Target, HicB family antitoxin from Chromatium okenii: MNTMIYRGYTAHVEYDERDQILFGRVLGIKAIIGFHGETVAELRQDFENAIDFMIEDCHKNGKNPEQPVDGKIMLDVPPEVHGAVLVAVQTAGTSLNQWAAKEPLIYLMFSTLPF
Starting binder, a 74-residue minibinder: SREKFIYILKRAIFEREDMLEEVEDEEAKEKVEELIEKIEEIIEEVEEGDTAELREEGKLLIYEAQAIGVEALQ

Backbone model:
Amino acid sequence: MNTMIYRGYTAHVEYDERDQILFGRVLGIKAIIGFHGETVAELRQDFENAIDFMIEDCHKNGKNPEQPVDGKIMLDVPPEVHGAVLVAVQTAGTSLNQWAAKEPLIYLMFSTLPF
Amino acid sequence: SREKFIYILKRAIFEREDMLEEVEDEEAKEKVEELIEKIEEIIEEVEEGDTAELREEGKLLIYEAQAIGVEALQ
């Protein structure tokens, strides 16, 4: 996965073979903020400029810039689900954060099995 | 190169036009449309003579249009 990070904002970056440019888009916010460059250095500079401009513009207008997701969630689950999660975490030998963040590939493998 | 910068400007216009379909604030919509027109003027000027000043002006117009979208979509 190709990403860039600046001031807490994460962006996905890609290469457009047709026009041979690099482009990116900020993730985790409602607004559409894109950036572009012919080189990685230009791409990063455009990313940083776009974020700086957005933050400064929000401050000038007395607004708070949209905060990116920080990866923290709070869940209220039934006690039996909470217990099952703790057992699964202990069995996997990992942390709750790692257990909750692992890819769904394991679920796809199990959903194709006849049990 | 000049051709790639023109492509970048056209892509930015397309992204803003797509975003406008979700904006209900008429004042914000008018501001973005005005900025799109200015970016189109930059494209024409770059086709005739690509300069660092035109590139900087075009980028600032894109950032400004994006900032309006941030406010309008919050």

HicB antitoxins are best known for neutralizing their partner toxins, HicA. The surface used here combines strands (Asp16 to Phe23 and Ile33 to Gly37), a helix (Asp46 to Asn61) and the loops around them. Greasy side chains, Ile21, Ile33, Phe53 and Met54, sit among acidic ones, Asp16, Asp19, Glu38, Asp46 and Asp57. The binder meets the strands mostly with its first helix and the target's helix with its third. Every structure and every effect on binding below is computed by a prediction model, not measured.

Each mutant starts from the best design so far, which at first is the starting binder. The first puts arginine in place of Tyr63, in the binder's third helix. The substitution is predicted to reduce affinity for the target, so Tyr63 stays. The tyrosine hydrogen-bonds to the target's Asp46 and packs against Asp46, Asn49, Ala50 and Phe53. Arginine forms a salt bridge with Asp46 but keeps only Ala50 and Phe53 as packing partners. The new charge pairing probably doesn't make up for the lost aromatic packing.

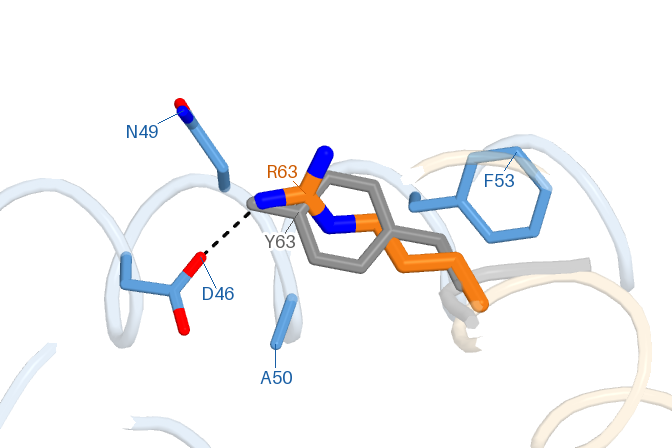
Arginine in place of Tyr63, with the old side chain in gray, the new one in orange and the target's Asp46, Asn49, Ala50 and Phe53 in blue. Dashes in these pictures mark polar contacts in a single prediction; the discussion ignores those that don't recur across predictions.

Next comes leucine in place of Ala67, one helical turn further along. In silico, this mutation should not alter affinity for the target, and the best design so far stays as it is. Alanine touches Phe53 and Asp57; leucine reaches Met54 as well. Elsewhere, though, the binder's Arg16 loses its hydrogen bond to the backbone of Ile32, and Arg11 no longer packs on Phe23. The extra greasy contact is perhaps offset by these losses.

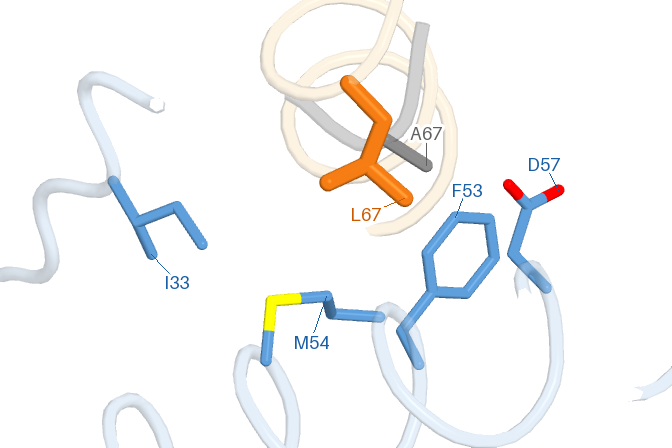
Leucine in place of Ala67, beside the target's Ile33, Phe53, Met54 and Asp57.

The next mutant carries two mutations in the first helix: phenylalanine in place of Tyr7 and glutamine in place of Arg11. With both, the overall complex seems much more loosely bound in the model, and neither is kept. In the best design so far, Tyr7 hydrogen-bonds to the target's Asp16 and packs on Asp19 and Ile21, while Arg11 lies against Phe23 and His36. The mutant has no reliable predicted placement. Losing a hydroxyl and a positive charge beside acidic residues may hurt, but the pair can't be separated.

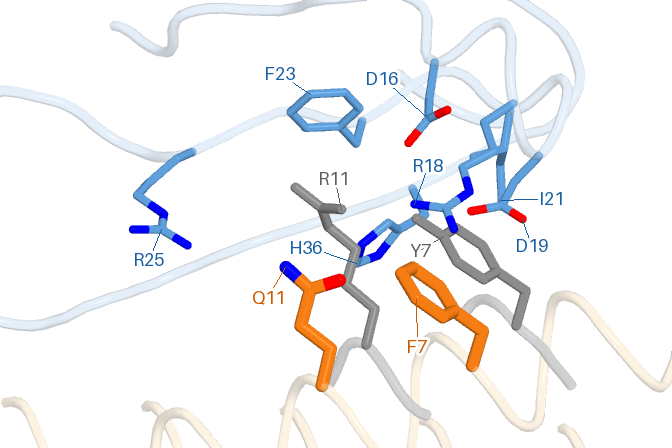
Phenylalanine in place of Tyr7 and glutamine in place of Arg11, near the target's Asp16, Arg18, Asp19, Ile21, Phe23, Arg25 and His36.

Back at position 63, phenylalanine replaces the tyrosine. The entry for this mutation lists its predicted effect on binding as strongly unfavorable, and Tyr63 stays. Phenylalanine keeps the ring but lacks the hydroxyl, so it can't make the hydrogen bond to Asp46. The model finds no dependable pose for it, which suggests that the ring alone isn't enough here.

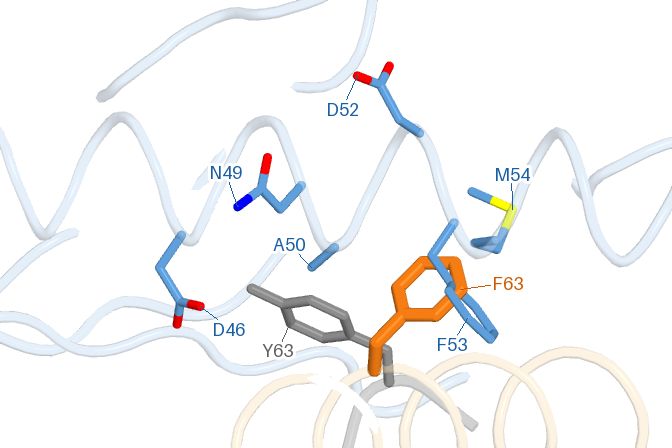
Phenylalanine in place of Tyr63, laid onto the earlier design's pose, with the target's Asp46, Asn49, Ala50, Asp52, Phe53 and Met54.

Another double mutant has leucine in place of Ile8, in the first helix, and proline in place of Gln66, in the third. The paired substitution is predicted to reduce affinity for the target sharply, and it is dropped. Ile8 packs on the target's His36; Gln66 packs on Ile33 and hydrogen-bonds to the backbone of Gly34. Proline can't make that side-chain hydrogen bond and tends to disrupt helices, a likely problem, although the leucine may contribute too.

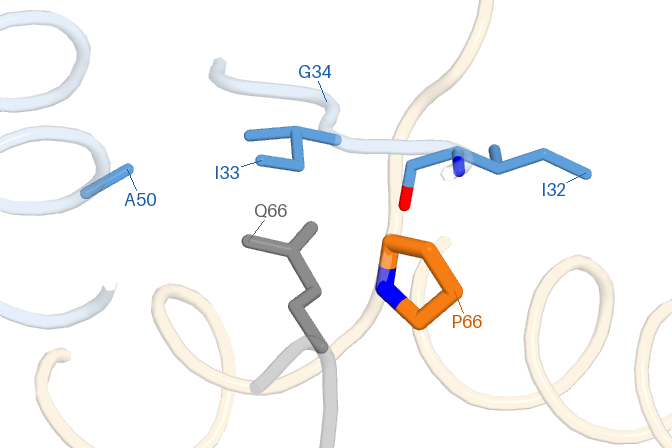
Proline in place of Gln66, laid onto the earlier design's pose, near the target's Ile32, Ile33, Gly34 and Ala50.

Then isoleucine replaces Lys4, near the start of the first helix, and phenylalanine replaces Leu60, in the third. In silico, this pair should lower affinity for the target by a wide margin, so both original residues remain. Lys4 hydrogen-bonds to the backbone of Gln20 and packs on Gln20, Ile21 and Glu38, while Leu60 makes only slight contact with Phe53. Isoleucine has no charge to offer near Glu38, which may matter, but the two changes were made together.

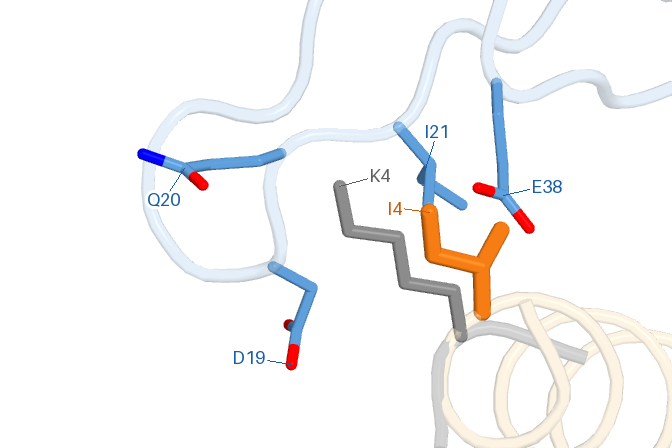
Isoleucine in place of Lys4, laid onto the earlier design's pose, with the target's Asp19, Gln20, Ile21 and Glu38.

Position 67 returns with asparagine in place of the alanine. With this mutation, the overall complex seems far more loosely bound in the model, and Ala67 stays. The alanine sits against Phe53 and Asp57. Leucine was tolerated here, so added size alone doesn't explain the drop; asparagine's polarity beside Phe53 is a more plausible culprit.

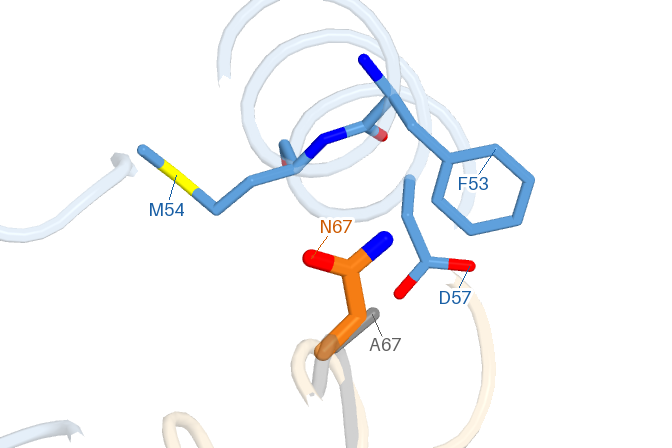
Asparagine in place of Ala67, laid onto the earlier design's pose, with the target's Phe53, Met54 and Asp57.

Gln66 now gives way to phenylalanine. The entry for this mutation lists its predicted effect on binding as strongly unfavorable, and the glutamine is retained. Phenylalanine could suit greasy Ile33, but it has no polar group to replace glutamine's hydrogen bond to the Gly34 backbone. That loss probably counts for more.

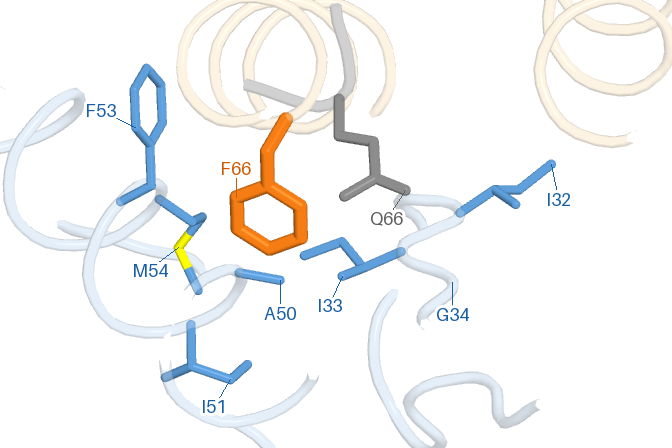
Phenylalanine in place of Gln66, laid onto the earlier design's pose, near the target's Ile32, Ile33, Gly34, Ala50, Ile51, Phe53 and Met54.

At the same position, glycine replaces the glutamine. The substitution is predicted to reduce affinity for the target greatly, and the best design so far is unchanged. With no side chain, glycine can neither pack on Ile33 as glutamine does nor hydrogen-bond to Gly34 through a side chain. Losing both is a reasonable explanation.

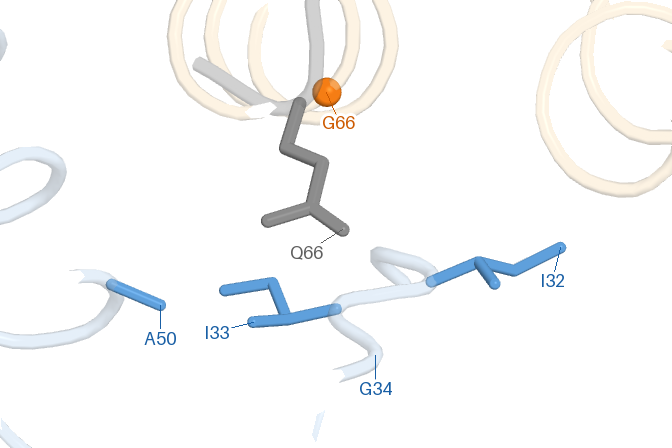
Glycine in place of Gln66, laid onto the earlier design's pose, with the target's Ile32, Ile33, Gly34 and Ala50.

The next mutant combines leucine in place of Tyr63 with valine in place of Gln74, in the loop at the binder's end. In silico, the pair should lower affinity for the target substantially, and it is not carried forward. Gln74 has only light contact with the target's Asn64 and Glu66, whereas Tyr63 is central. Leucine lacks both the ring and the hydroxyl, a likely cause, though the valine's share is unknown.

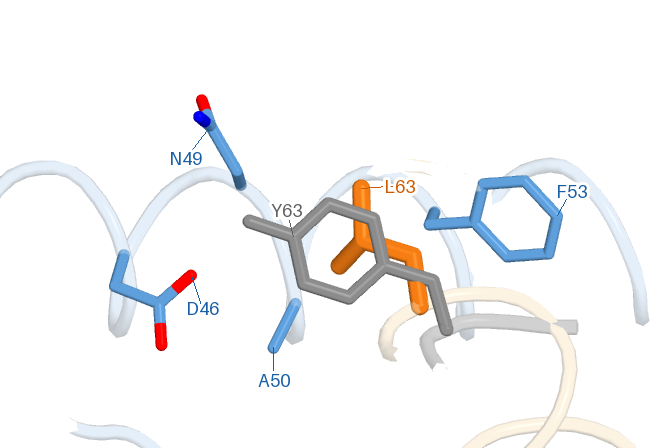
Leucine in place of Tyr63, laid onto the earlier design's pose, with the target's Asp46, Asn49, Ala50 and Phe53.

Next door, leucine replaces Glu64. With this mutation, the overall complex seems much more loosely bound in the model, and Glu64 stays. The glutamate packs on Phe53, where a greasy leucine might look like a natural fit. The contacts don't explain why it does so poorly.

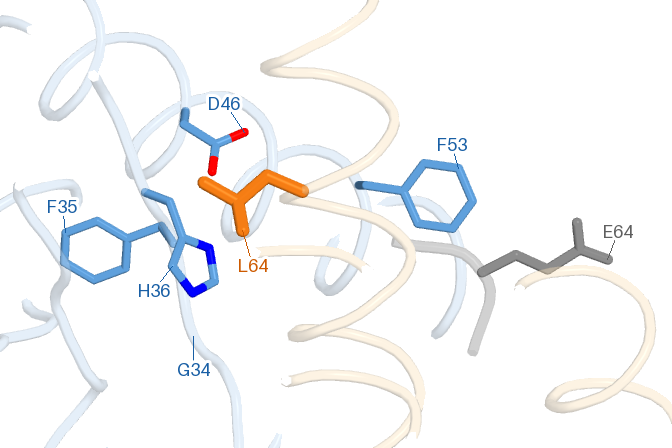
Leucine in place of Glu64, laid onto the earlier design's pose, near the target's Gly34, Phe35, His36, Asp46 and Phe53.

Serine then takes the place of Tyr63. The entry for this mutation lists its predicted effect on binding as strongly unfavorable, so the tyrosine is kept. Serine has a hydroxyl but no ring, and is too small to fill the tyrosine's place against Asn49, Ala50 and Phe53. The hydroxyl alone, it seems, isn't enough either.

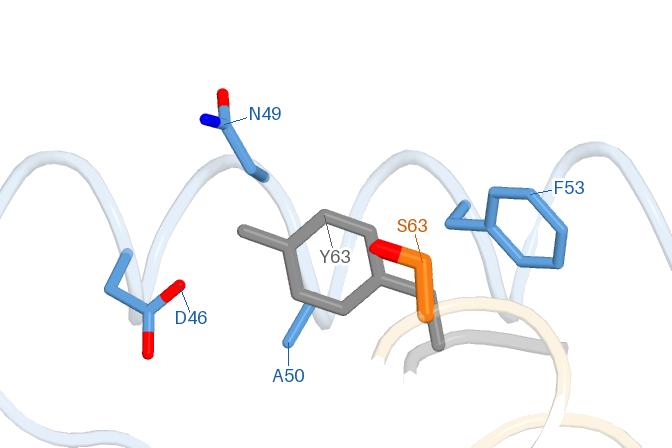
Serine in place of Tyr63, laid onto the earlier design's pose, with the target's Asp46, Asn49, Ala50 and Phe53.

At the binder's first residue, in a loop, aspartate replaces Ser1. The substitution is predicted to enhance affinity for the target, and it becomes part of the best design so far. Locally, this is puzzling: the backbone hydrogen bond from Ser1 to Glu38 gives way to a slight contact, and both side chains are now acidic. Far away, the binder's Leu73 gains packing on Lys30 and Ala31. The contacts don't show how the two ends are linked.

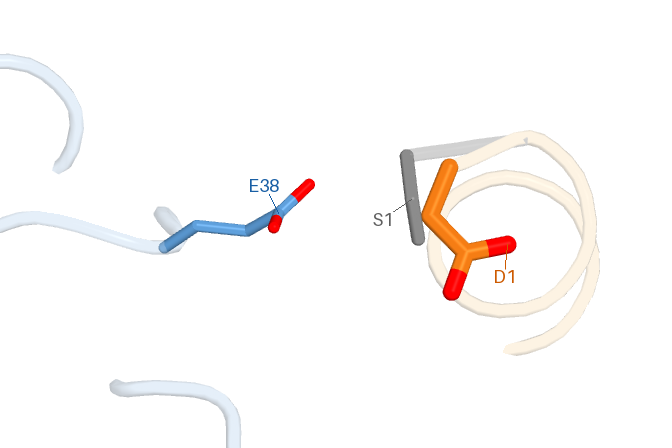
Aspartate in place of Ser1, beside the target's Glu38.

Alanine now replaces Tyr7 in the first helix. In silico, this mutation should raise affinity for the target by a large margin, and it is carried forward. Tyr7 hydrogen-bonds to Asp16 and Asp19 and packs on Asp19 and Ile21; alanine keeps only the packing on Asp19. Its neighbors gain, however: Ile8 now packs on Ile21 and Gly37, and Arg11 forms a salt bridge with Asp16. The smaller side chain may leave room for them, which outweighs losses at Lys4 and Leu73.

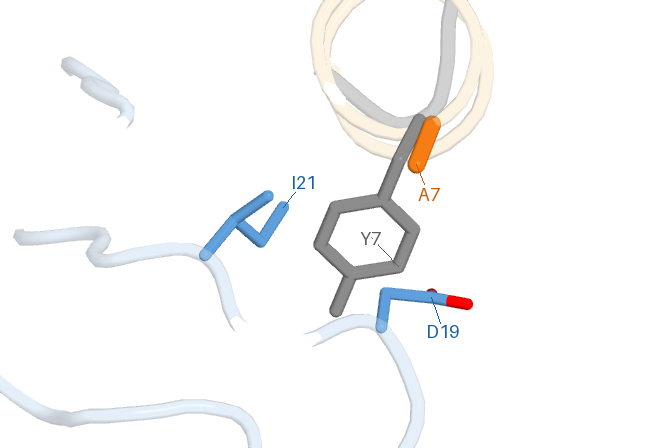
Alanine in place of Tyr7, with the old binder laid onto the new pose, near the target's Asp19 and Ile21.

The next mutant has glutamine in place of Met19, toward the end of the first helix, and lysine in place of Glu71, late in the third. With both, the overall complex seems more tightly bound in the model, and both are kept. Met19 packs on Ile32; Gln19 also touches Ala31. Glu71 pairs with the target's Lys63, whereas Lys71 forms a salt bridge with Asp57 and packs on Asn61 and Lys63. The swapped charge fits the acidic Asp57, but the gain can't be assigned to either mutation alone.

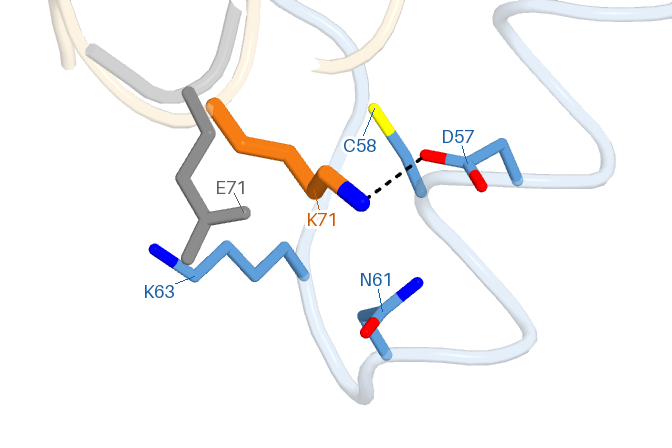
Lysine in place of Glu71, with the target's Asp57, Cys58, Asn61 and Lys63.

Tyrosine is then tried in place of Lys71. The entry for this mutation lists its predicted effect on binding as unfavorable, so Lys71 stays. Tyrosine actually makes more contacts, with hydrogen bonds to Asp57, Cys58 and Asn61, but it gives up the salt bridge to Asp57, and Val70 stops packing on Met54. Lysine's charge may be worth more than the added contacts.

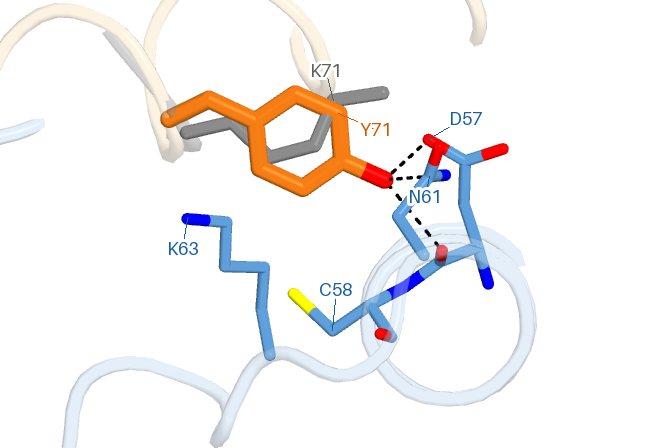
Tyrosine in place of Lys71, with the target's Asp57, Cys58, Asn61 and Lys63.

Another double mutant puts phenylalanine in place of Ala7 and tyrosine in place of Arg16, both in the first helix. The paired substitution is predicted to reduce affinity for the target severely, and it is rejected. Phe7 packs on Asp19 and Ile21, but Arg11 loses its salt bridge with Asp16, and Ile8 leaves Gly37. Tyr16 finds no lasting contact, where Arg16 hydrogen-bonds to the backbone of Ile32. A bulky residue at 7 may crowd its neighbors, though the change at 16 could be equally to blame.

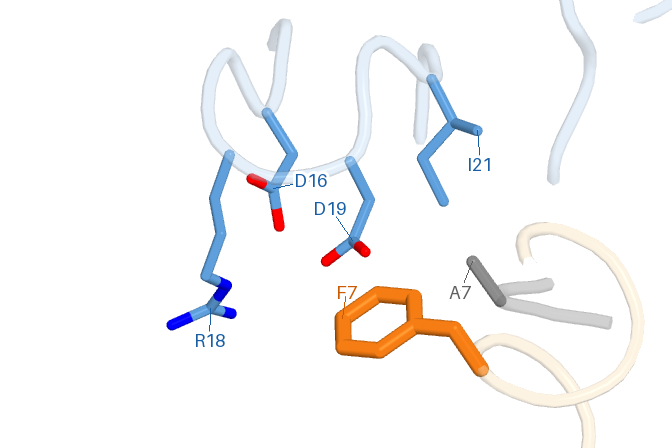
Phenylalanine in place of Ala7, near the target's Asp16, Arg18, Asp19 and Ile21.

The overall best is therefore the design with Asp1, Ala7, Gln19 and Lys71, predicted to bind far better than the starting binder.
Final binder: DREKFIAILKRAIFEREDQLEEVEDEEAKEKVEELIEKIEEIIEEVEEGDTAELREEGKLLIYEAQAIGVKALQ

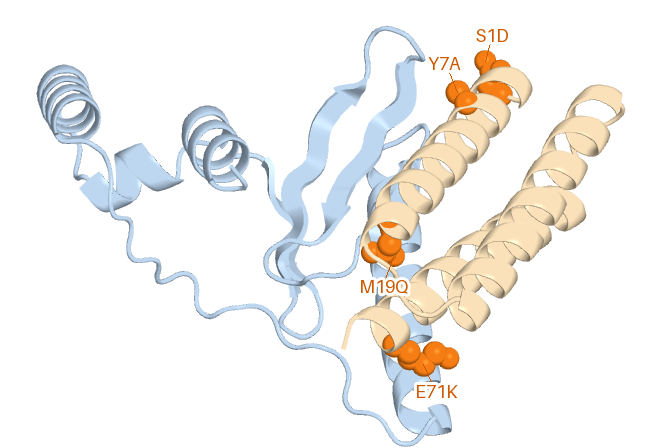
The whole final complex, with the target in pale blue, the binder in pale orange and the side chains that differ from the start as orange spheres.

What does this target want from a binder? On its helix, the predictions favor a tyrosine at binder position 63, which offers a ring for Phe53 and a hydroxyl for Asp46; no replacement tried matches it. At 66 they favor glutamine, which packs on Ile33 and hydrogen-bonds to the Gly34 backbone. Position 67, against Phe53, accepts alanine or leucine but not polar asparagine. Glutamate is best kept at 64, for reasons the contacts leave open.

Against the strands, a small alanine at 7 is favored, alongside Ile8 on Ile21 and Arg11 paired with Asp16. Lys4, Arg11 and Arg16 look worth keeping, though each was changed only together with another residue. Near Asp57, a positive lysine at 71 is preferred to tyrosine, while the value of Gln19 is untested on its own. Aspartate at position 1 is favored without a clear local reason. The broader advice is to match the acidic patches with positive charge, keep the polar groups that hydrogen-bond to the target, and avoid trading them for greasy bulk. A longer list of contacts doesn't guarantee a better prediction.